# Designing an antibody Fv against an aryl-sulfate sulfotransferase

This site poses a mixed chemical problem. Its surface is largely helical, with acidic and basic side chains close together, exposed aromatic and aliphatic patches between them, and loops at the edge that offer backbone polar groups. A binder has to cover the greasy patches while giving the charges suitable partners.

The target was an aryl-sulfate sulfotransferase from Alphaproteobacteria, and the sequence used may be a single domain of it. The binder was an antibody Fv, a paired VH and VL. Every structure and every binding outcome described here was computed; none was measured.

Target: MIRKHSISLHGHRTSFSLEDAFWQEIRTIADHRQMPIASLIAEIDSNRRPDCNLSSALRLYVLDWLKGTLAS

Starting binder: VH: QVQLQQPGAELVKPGTSMKLSCKASGYTFKFSEMHWVKQRPGQGLEWIGMIYAFDDNTKYNENFKSKATLTVDKSSSTAYMQFSSLTSEDSAVYYCVRYTIIKIGGGFNPFYWGQGTTLTVSS VL: DIVLTQSPASLAVSLGQRATISCRASESVTKGSVTFMHWYQQKPGQPPKLLIFRASRLQSGIPVRFSGSGSRTDFTLTINPVEADDVATYYCHQDNKIPWTFGSGTKLEIK

Modelled complex:
Amino acid sequence: MIRKHSISLHGHRTSFSLEDAFWQEIRTIADHRQMPIASLIAEIDSNRRPDCNLSSALRLYVLDWLKGTLAS
Amino acid sequence: QVQLQQPGAELVKPGTSMKLSCKASGYTFKFSEMHWVKQRPGQGLEWIGMIYAFDDNTKYNENFKSKATLTVDKSSSTAYMQFSSLTSEDSAVYYCVRYTIIKIGGGFNPFYWGQGTTLTVSS
Amino acid sequence: DIVLTQSPASLAVSLGQRATISCRASESVTKGSVTFMHWYQQKPGQPPKLLIFRASRLQSGIPVRFSGSGSRTDFTLTINPVEADDVATYYCHQDNKIPWTFGSGTKLEIK
Repeated sequence: MIRKHSISLHGHRTSFSLEDAFWQEIRTIADHRQMPIASLIAEIDSNRRPDCNLSSALRLYVLDWLKGTLAS
Repeated sequence: QVQLQQPGAELVKPGTSMKLSCKASGYTFKFSEMHWVKQRPGQGLEWIGMIYAFDDNTKYNENFKSKATLTVDKSSSTAYMQFSSLTSEDSAVYYCVRYTIIKIGGGFNPFYWGQGTTLTVSS
Repeated sequence: DIVLTQSPASLAVSLGQRATISCRASESVTKGSVTFMHWYQQKPGQPPKLLIFRASRLQSGIPVRFSGSGSRTDFTLTINPVEADDVATYYCHQDNKIPWTFGSGTKLEIK
């Protein structure tokens, strides 16, 4: 199920849409890195390419995270 | 290619303060965590703490909170660990470790270790 | 803190034989689909060298004779066959929680 999320980034309201499975991985990553989820999303937003929307950048980040777990 | 440059050795007297450096290159310094690890001769490894260059957030092992202060200089891509009032118990090898959960540079390497600085605190 | 109990403290193995090193965590080091246990080799005067990450993934450039297995709390590093270059101290490492913690090490020698 895809859900819309809204958070405050750098004093501005930002929204994105993610499937529940991707959202759960973002939460897991933020917990592992011991940081607020908004801070993780701000990092991803700041590092993304201009032609890559935030929702896509979040999914690609999760994909990269999971590739680190898959080669066994 | 990722590099972490640390001075090879430092010799200091007890009671002084000093700052160990770790100069990074070959990756985006801003989006990686820098961790510090202590190893006493012939002994195991102790995590000191970390600093995240993106927001300067720090986390410390409780055992090191009164001993070490972690900082970064983003303009030179350099992480620092400053000691307060050195004792002989601080004699050890100190490693900086770049941590990332994503691919940076030529592949996935979640823990990249510097060569370490051998700190000797001698009266 | 998560305590890592590593055994044995030292191990003497003949060339060509199998070495097995154990690491037990005081609590699970798994979060979601990821296991946060890693293995290092360290030779004198060198930093730890990553061999295995996330329990069983072989780091690039490490020979296939190194392998890792285990889950949640019980982990094993296997070296098969042991070669002369493998004389070193081996450490397990967890980053599931801060502080990061390490096993006390296993010294591998050739007998």

Binder residues carry the prefix H: or L: for heavy or light chain, and target residues carry none. Numbering runs sequentially along each chain as shown.

In the starting model, H:E33 formed a salt bridge with target R33, while H:Y52 hydrogen-bonded to R33 and E43 and lay against M35. H:F31 and H:F54 covered the helix around E43 and S46. From CDR-H3, H:I101 and H:I102 met Y61, flanked by W65 and D64, and H:F108 sat against G68. On the light chain, L:K31 paired with D31, L:F36 contacted H32 and W65, and L:R54 and L:R57 hydrogen-bonded to the target backbone between W65 and G68.

## H:Y52F + H:F54A + H:I101G

Set against the parent sequence, here the starting binder, the variant with H:Y52F, H:F54A and H:I101G was predicted to be worse, so the parent was kept. In the parent, H:Y52 hydrogen-bonded to target R33 and E43, H:F54 covered A42, E43 and S46, and H:I101 lay against Y61 and W65. The model did not place the three replacements reliably, so their new contacts are unknown. The mutations removed one hydroxyl and two bulky side chains, which together may have cost binding, but the shares cannot be separated.

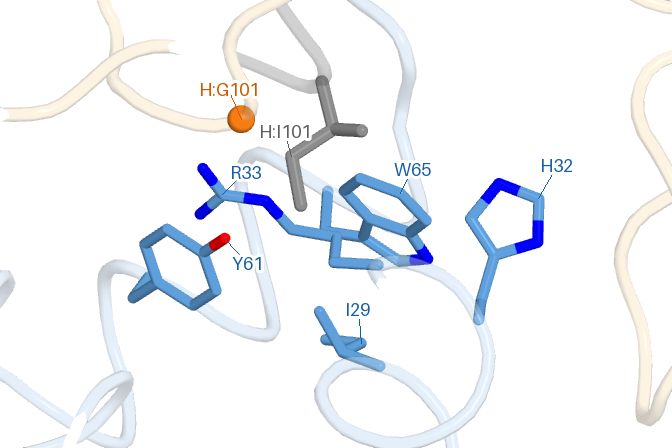
H:I101G, with the old side chain in gray, the new one in orange and target residues I29, H32, R33, Y61 and W65 in blue. Here and below, any dashes link polar atoms that lie close in one sampled model; a bond that most other predictions lack is treated as absent in the text.

## H:I104Q

The complex formed by the target and the binder bearing H:I104Q was predicted to be tighter than with the parent sequence, and this variant became the new parent. Position 104 lies in CDR-H3, and neither isoleucine nor glutamine made a lasting contact with the target. The one recorded change was elsewhere: L:R54 lost its hydrogen bond to the backbone of target G68. That loss does not explain a gain, so the contacts leave this result open.

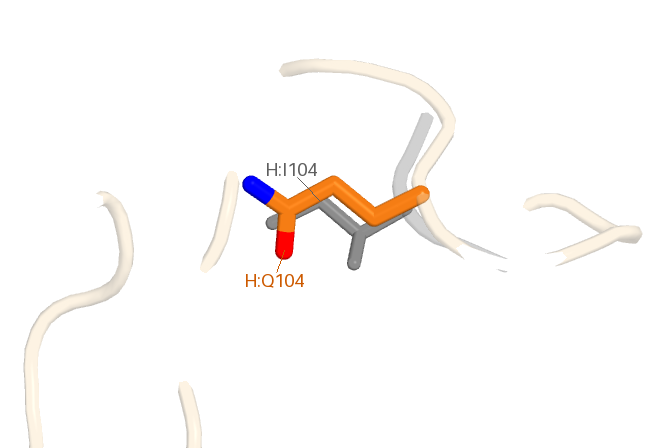
H:I104Q in close-up, with no target residue near enough to be drawn.

## H:F54L + H:F108Q + L:F36S

Following H:F54L, H:F108Q and L:F36S, the complex with the target was predicted to be equally stable, and the parent sequence stayed in place. H:L54 lost the phenylalanine's contacts with target A42, E43 and S46. H:Q108 gave up G68 for a faint touch on T69, and L:S36 kept only a marginal contact with H32, leaving W65. Elsewhere, H:K103 moved against S72. The contacts do not show why so much lost aromatic surface carried no net penalty, and the three effects may have offset one another.

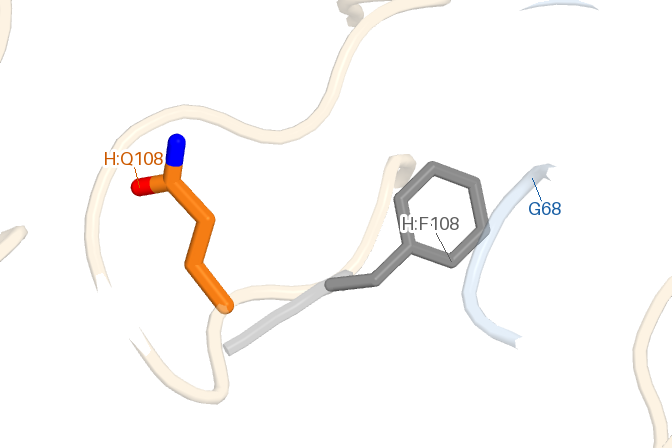
H:F108Q in close-up, with target residue G68.

## H:F108Y

H:F108Y, applied to this binder, was predicted to yield a binder of the target equivalent to the parent sequence, which was retained. H:F108 rested against target G68 from CDR-H3, and H:Y108 did the same. Tyrosine keeps the aromatic ring and adds a hydroxyl, and no new hydrogen bond appeared. The preserved ring contact probably accounts for the unchanged outcome.

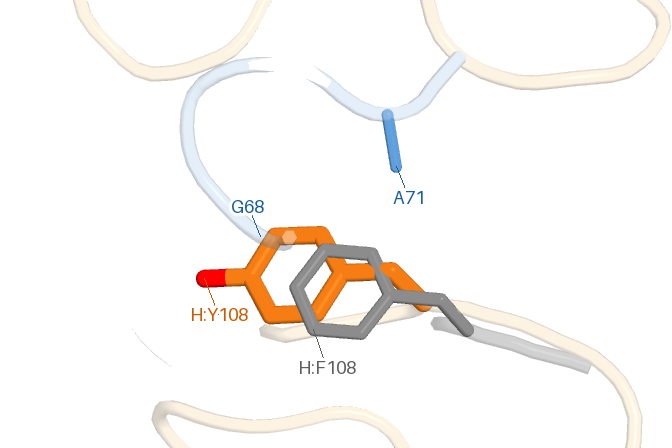
H:F108Y in close-up, with target residues G68 and A71.

## H:F54S

The effect of H:F54S on binding was predicted to be neutral, and the parent sequence was kept. This mutation tested the CDR-H2 position alone. The phenylalanine's contacts with target A42, E43 and S46 vanished, and serine put nothing durable in their place. Around it, H:T28 gained a hydrogen bond to N47, while H:F31 left N47, H:Y99 lost its hydrogen bond to H32, and L:K31 moved off T28. The new polar contact may have offset some of the loss; at least in this background, the ring at 54 appeared dispensable.

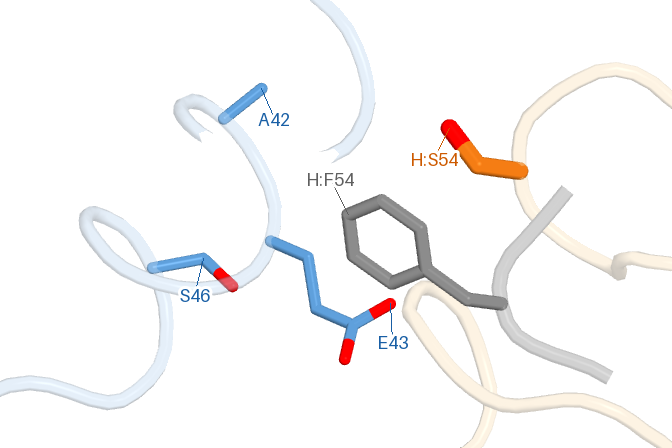
H:F54S in close-up, with target residues A42, E43 and S46.

## H:Y99R + L:F36Q + L:I98Q

The model said that H:Y99R, L:F36Q and L:I98Q together weakened the interface with the target, and the parent sequence was kept. H:R99 preserved the tyrosine's hydrogen bond to target H32. L:Q36 stayed against H32 and added a hydrogen bond to it, but lost W65. L:Q98 kept its contact with Q34 and also gained a hydrogen bond. Nearby, H:I101 met R33 and L:K31 met H32, while L:F53 left G68. Losing the aromatic contact with W65 is not a sufficient explanation, since L:F36S lost it too in a variant predicted to be neutral. The cause stayed unresolved.

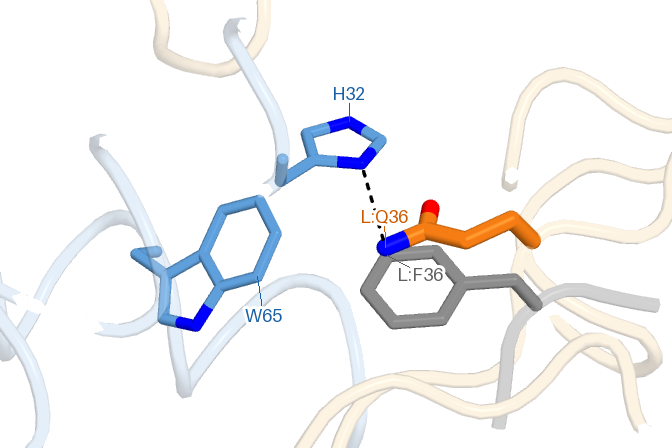
L:F36Q in close-up, with target residues H32 and W65.

## L:R54S

Set against the parent sequence, the L:R54S variant was predicted to be worse, and the parent was retained. In CDR-L2, the arginine side chain hydrogen-bonded to the backbone of target W65 and lay along T69. Serine hydrogen-bonded to the backbone of T69 instead. H:Y52 gained contact with R33 and L:R57 with A71, but L:F53 lost G68. Serine is much shorter and uncharged, so the likeliest reason is that it could not replace arginine's reach to the W65 backbone.

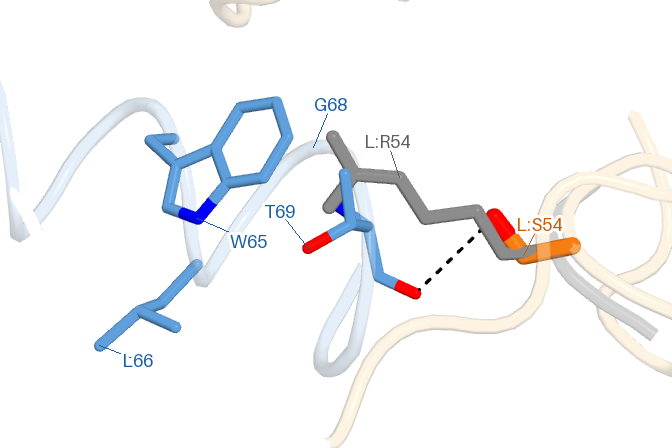
L:R54S in close-up, with target residues W65, L66, G68 and T69.

## L:L58F

The complex formed by the target and the binder bearing L:L58F was predicted to be tighter than with the parent sequence, and this variant became the new parent, carrying H:I104Q with it. L:L58, in CDR-L2, had no lasting contact with the target. L:F58 came only marginally close to L70. A larger nonpolar side chain near leucine is chemically compatible, but so slight a contact is thin support for the predicted gain.

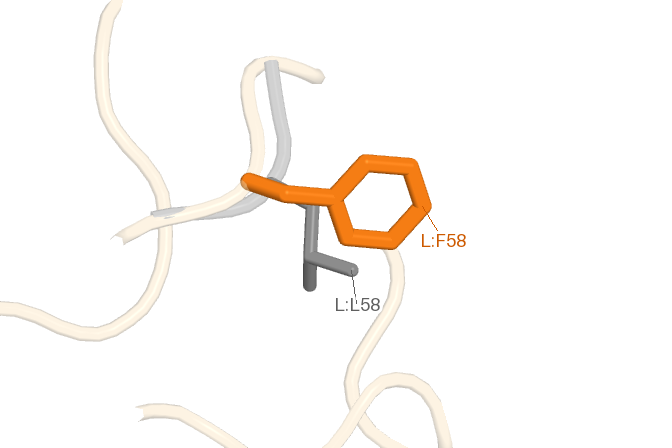
L:L58F in close-up, with no target residue near enough to be drawn.

## H:I102E

Following H:I102E, the complex with the target was predicted to be less stable, and the parent sequence stayed in place. H:I102 had lain against target Y61 and D64 from CDR-H3. Glutamate kept Y61 and gained a hydrogen bond to N47, but it lost D64 and brought its negative charge close to E43. Repulsion between like charges is the plausible reason, and the new hydrogen bond did not appear to make up for it.

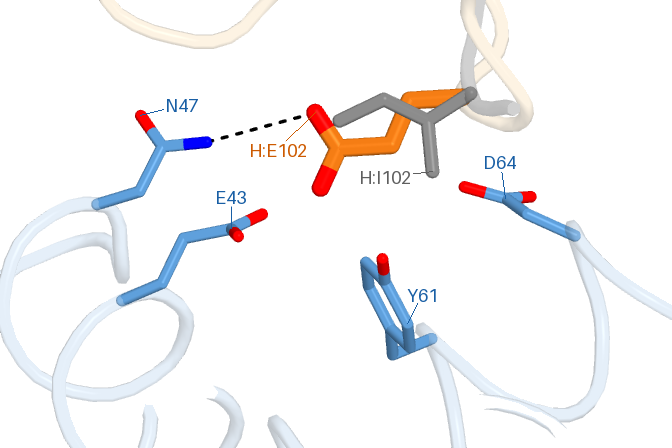
H:I102E in close-up, with target residues E43, N47, Y61 and D64.

## L:F53M

L:F53M, applied to this binder, was predicted to yield a looser binder of the target, so the parent sequence was kept. This framework residue sits beside CDR-L2, and both phenylalanine and methionine made only a light contact with target G68. The larger changes were in the neighbors. L:R54 lost its hydrogen bond to the backbone of W65, L:R57 lost one to the backbone of L66, and H:F108 left T69, while L:V34 gained T69. The lost hydrogen bonds may explain the decline, which would give this position an indirect, supporting role.

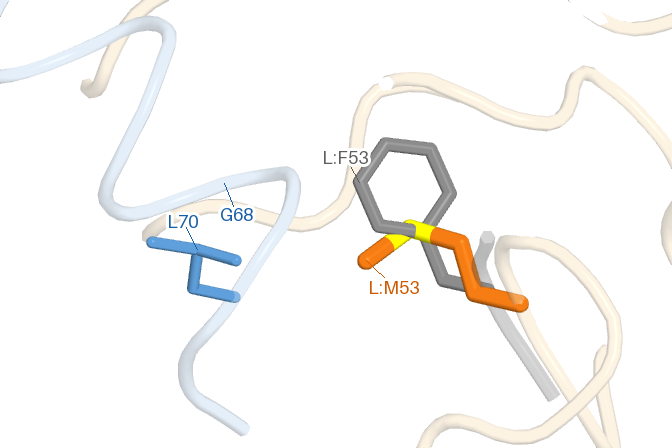
L:F53M in close-up, with target residues G68 and L70.

## H:F31H + H:Y99T + L:F53V

The effect of H:F31H, H:Y99T and L:F53V on binding was predicted to be strongly detrimental, and the parent sequence was kept. H:F31 had spanned target E43, S46 and N47, whereas H:H31 held only N47. H:T99 lost the tyrosine's hydrogen bond to H32, and L:V53 lost the light contact with G68. H:I101 gained R33. Reduced aromatic surface at all three positions may have contributed. L:F53M alone was also predicted to be harmful, but this variant does not reveal how the damage was divided.

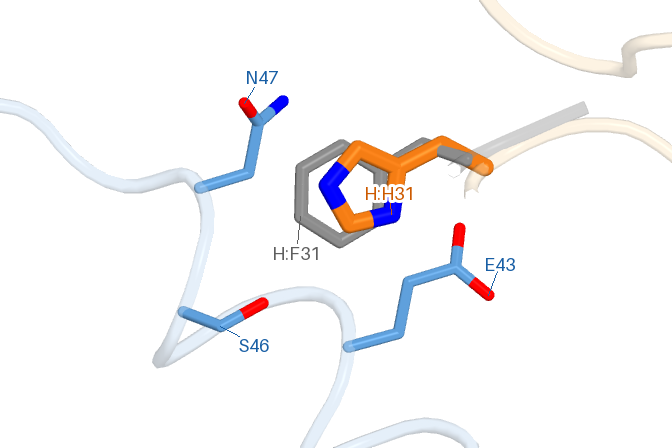
H:F31H in close-up, with target residues E43, S46 and N47.

## H:Y52F + H:F54V + L:V34I

The model said that H:Y52F, H:F54V and L:V34I together severely weakened the interface with the target, and the parent sequence was kept. H:F52 still lay against target M35, and now Q34, but lost both the packing and the hydrogen bond to E43. H:V54 exchanged E43 and S46 for a faint touch on S39. L:I34 kept W65 and added L66. H:I102 gained E43 and N47, while H:F31 left N47, H:Y99 lost its hydrogen bond to H32, and L:K31 left T28. Those last three losses also accompanied the neutral H:F54S, so the missing tyrosine hydroxyl is the stronger suspect, though it was not isolated.

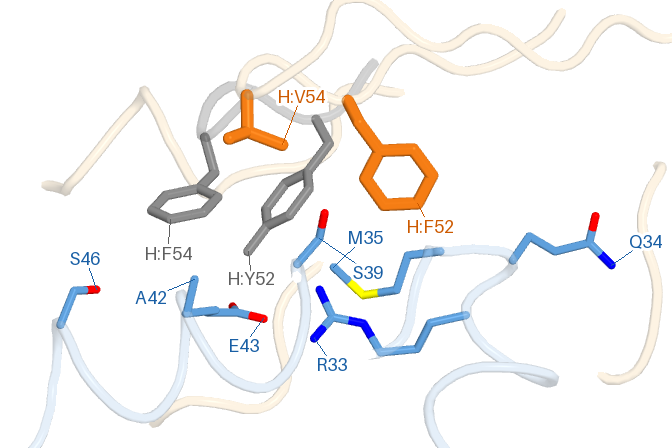
H:Y52F and H:F54V in close-up, with target residues R33, Q34, M35, S39, A42, E43 and S46.

## H:F108V

Set against the parent sequence, the H:F108V variant was predicted to be equivalent, and the parent was retained. In this parent, H:F108 lay against target T69. Valine made only light contact with T69 and A71. It is smaller and lacks the ring but remains nonpolar, which may have been enough at this edge of the site.

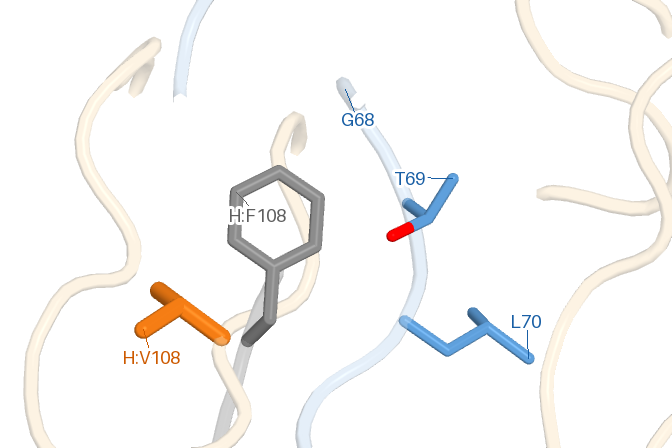
H:F108V in close-up, with target residues G68, T69 and L70.

## L:I98S

The complex formed by the target and the binder bearing L:I98S was predicted to be no different from that with the parent sequence, which stayed in place. From CDR-L3, L:I98 had rested against target Q34. Serine gave up that nonpolar contact and hydrogen-bonded to Q34 instead. Glutamine's polar side chain can accept either kind of neighbor, and the exchange plausibly came out even.

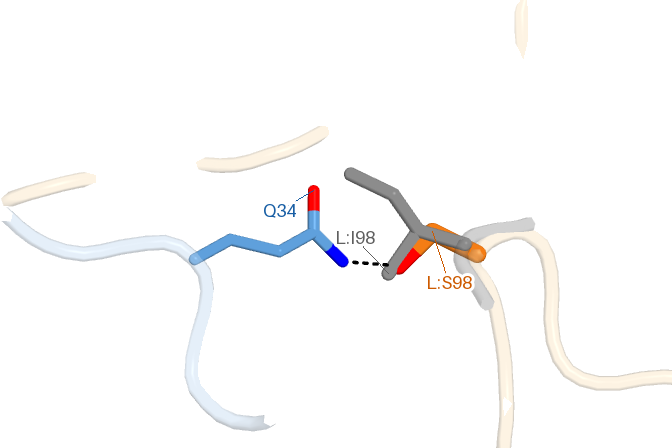
L:I98S in close-up, with target residue Q34.

## H:F31Y + H:I102V + L:K31Y

Following H:F31Y, H:I102V and L:K31Y, the complex with the target was predicted to be far less stable, and the parent sequence was kept. H:Y31 retained only target S46 from the phenylalanine's contacts. H:V102 kept Y61 but lost D64. L:Y31 touched T28 and H32 and hydrogen-bonded to D31, replacing lysine's salt bridge. L:R57 gained K67. A backbone hydrogen bond to H32 passed from L:D95 to L:N96, while H:Y99 lost its own bond to H32 and L:V34 left W65. Losing the opposite charge beside D31 may have hurt, but the variant does not isolate it.

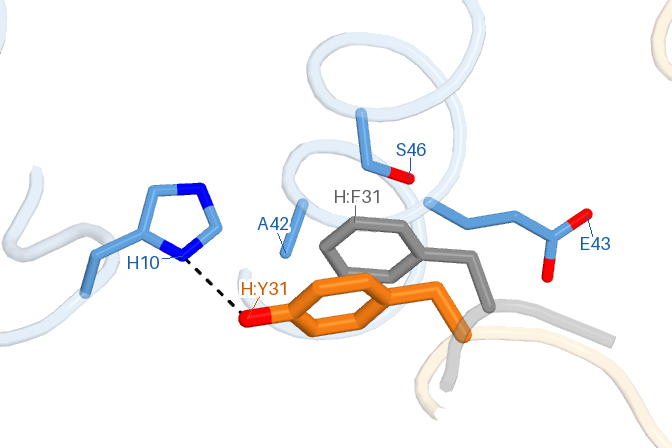
H:F31Y in close-up, with the old binder laid onto the new pose and target residues H10, A42, E43 and S46.

## H:Y52L + H:F54H + H:P110E

H:Y52L, H:F54H and H:P110E, applied together to this binder, were predicted to yield a much looser binder of the target, and the parent sequence was kept. H:L52 held target M35 but lost the packing and hydrogen bond to E43. H:H54 made no durable contact, and H:E110 only grazed W65. The whole pose shifted: H:M50 reached Q34, H:I102 reached E43, and L:D95 hydrogen-bonded to H32, while H:F108 left T69. Leucine cannot supply tyrosine's hydroxyl, a plausible part of the loss, but the shift and the companion mutations prevent a firm assignment.

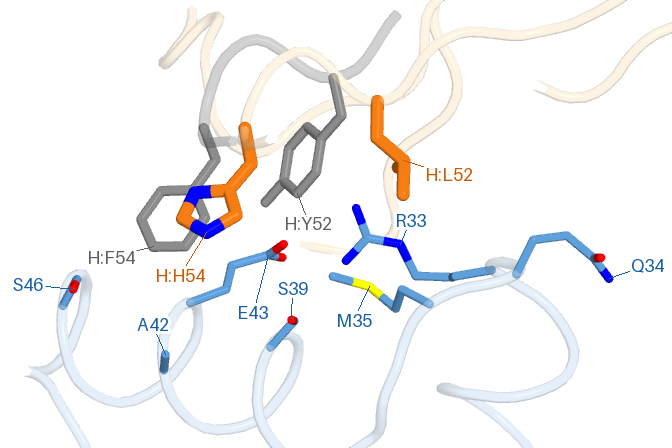
H:Y52L and H:F54H in close-up, with target residues R33, Q34, M35, S39, A42, E43 and S46.

## H:T28N + H:I102P + H:N109D

The effect of H:T28N, H:I102P and H:N109D on binding was predicted to be favorable, and this variant became the new parent. H:N28 came lightly against target S46 and N47, and H:D109 lightly against A71, where their predecessors had made no lasting contact. H:P102 kept both Y61 and D64. Nearby, H:F31 exchanged N47 for A42, H:F54 exchanged E43 for S39, and H:I101 gained E43, while H:Y99 lost its hydrogen bond to H32. Proline's retained nonpolar contact fits the result, but no single mutation can be credited.

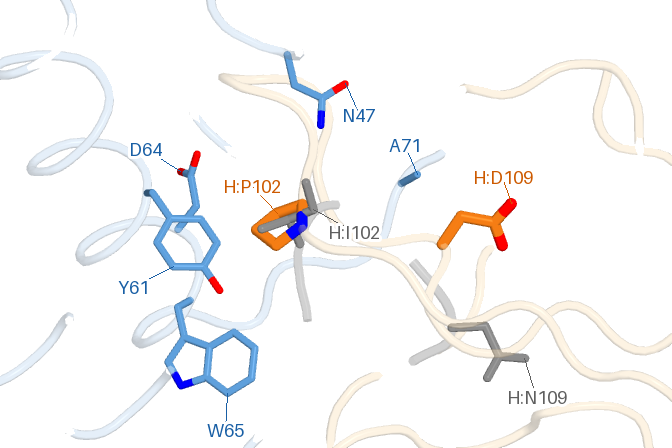
H:I102P and H:N109D in close-up, with target residues N47, Y61, D64, W65 and A71.

## The final design

That last variant was the best overall, and it was predicted to bind far better than the starting binder. It carried H:T28N, H:I102P, H:I104Q, H:N109D and L:L58F. Confidence in its modelled interface was moderate.

Final binder: VH: QVQLQQPGAELVKPGTSMKLSCKASGYNFKFSEMHWVKQRPGQGLEWIGMIYAFDDNTKYNENFKSKATLTVDKSSSTAYMQFSSLTSEDSAVYYCVRYTIPKQGGGFDPFYWGQGTTLTVSS VL: DIVLTQSPASLAVSLGQRATISCRASESVTKGSVTFMHWYQQKPGQPPKLLIFRASRFQSGIPVRFSGSGSRTDFTLTINPVEADDVATYYCHQDNKIPWTFGSGTKLEIK

In this model H:Q104 did reach the target, hydrogen-bonding to the backbone of R49 and lying against R49, C52 and L60. H:F108, H:P110 and L:F53 gathered around L70.

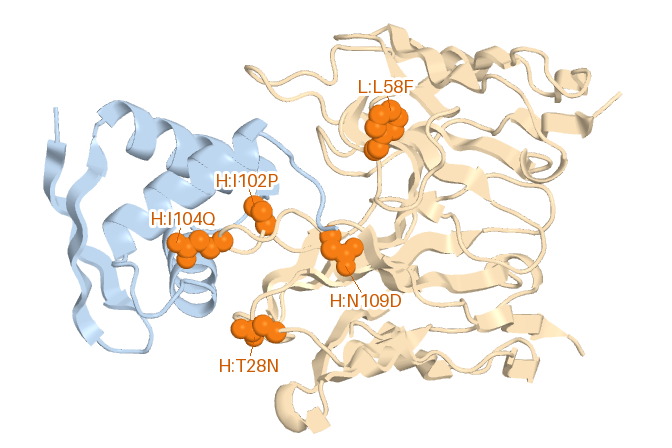
The whole final complex, with the target in pale blue, the binder in pale orange and the side chains that differ from the start as orange spheres.

## What this target wants from a binder

The predictions favored keeping tyrosine at H:52, where it can both lie against target M35 and hydrogen-bond to E43. All three variants that replaced it were predicted to be worse, although H:54 changed each time as well. H:F54 itself looked tolerant, since serine alone was neutral.

At H:102, near target Y61, D64 and E43, a nonpolar side chain was preferred and an acidic one is best avoided. Proline appeared in an improved group and valine in a poor one, so shape there remains unsettled. H:108 accepted tyrosine or valine with little predicted change.

On the light chain, L:54 called for a long side chain able to hydrogen-bond to the target backbone, as arginine does. L:53 favored phenylalanine: methionine alone was predicted to be worse, and valine appeared in a much worse group. L:98 tolerated serine beside Q34.

Other positions call for caution. Replacing H:F31 or L:K31 occurred only in strongly unfavorable groups, so keeping both is prudent but unproven. The hydrogen bond from H:Y99 to H32 seemed dispensable, as it was absent from the final design. H:E33, paired with target R33, was never varied. Glutamine at H:104 and phenylalanine at L:58 were each favored alone, even though their first modelled contacts gave little explanation.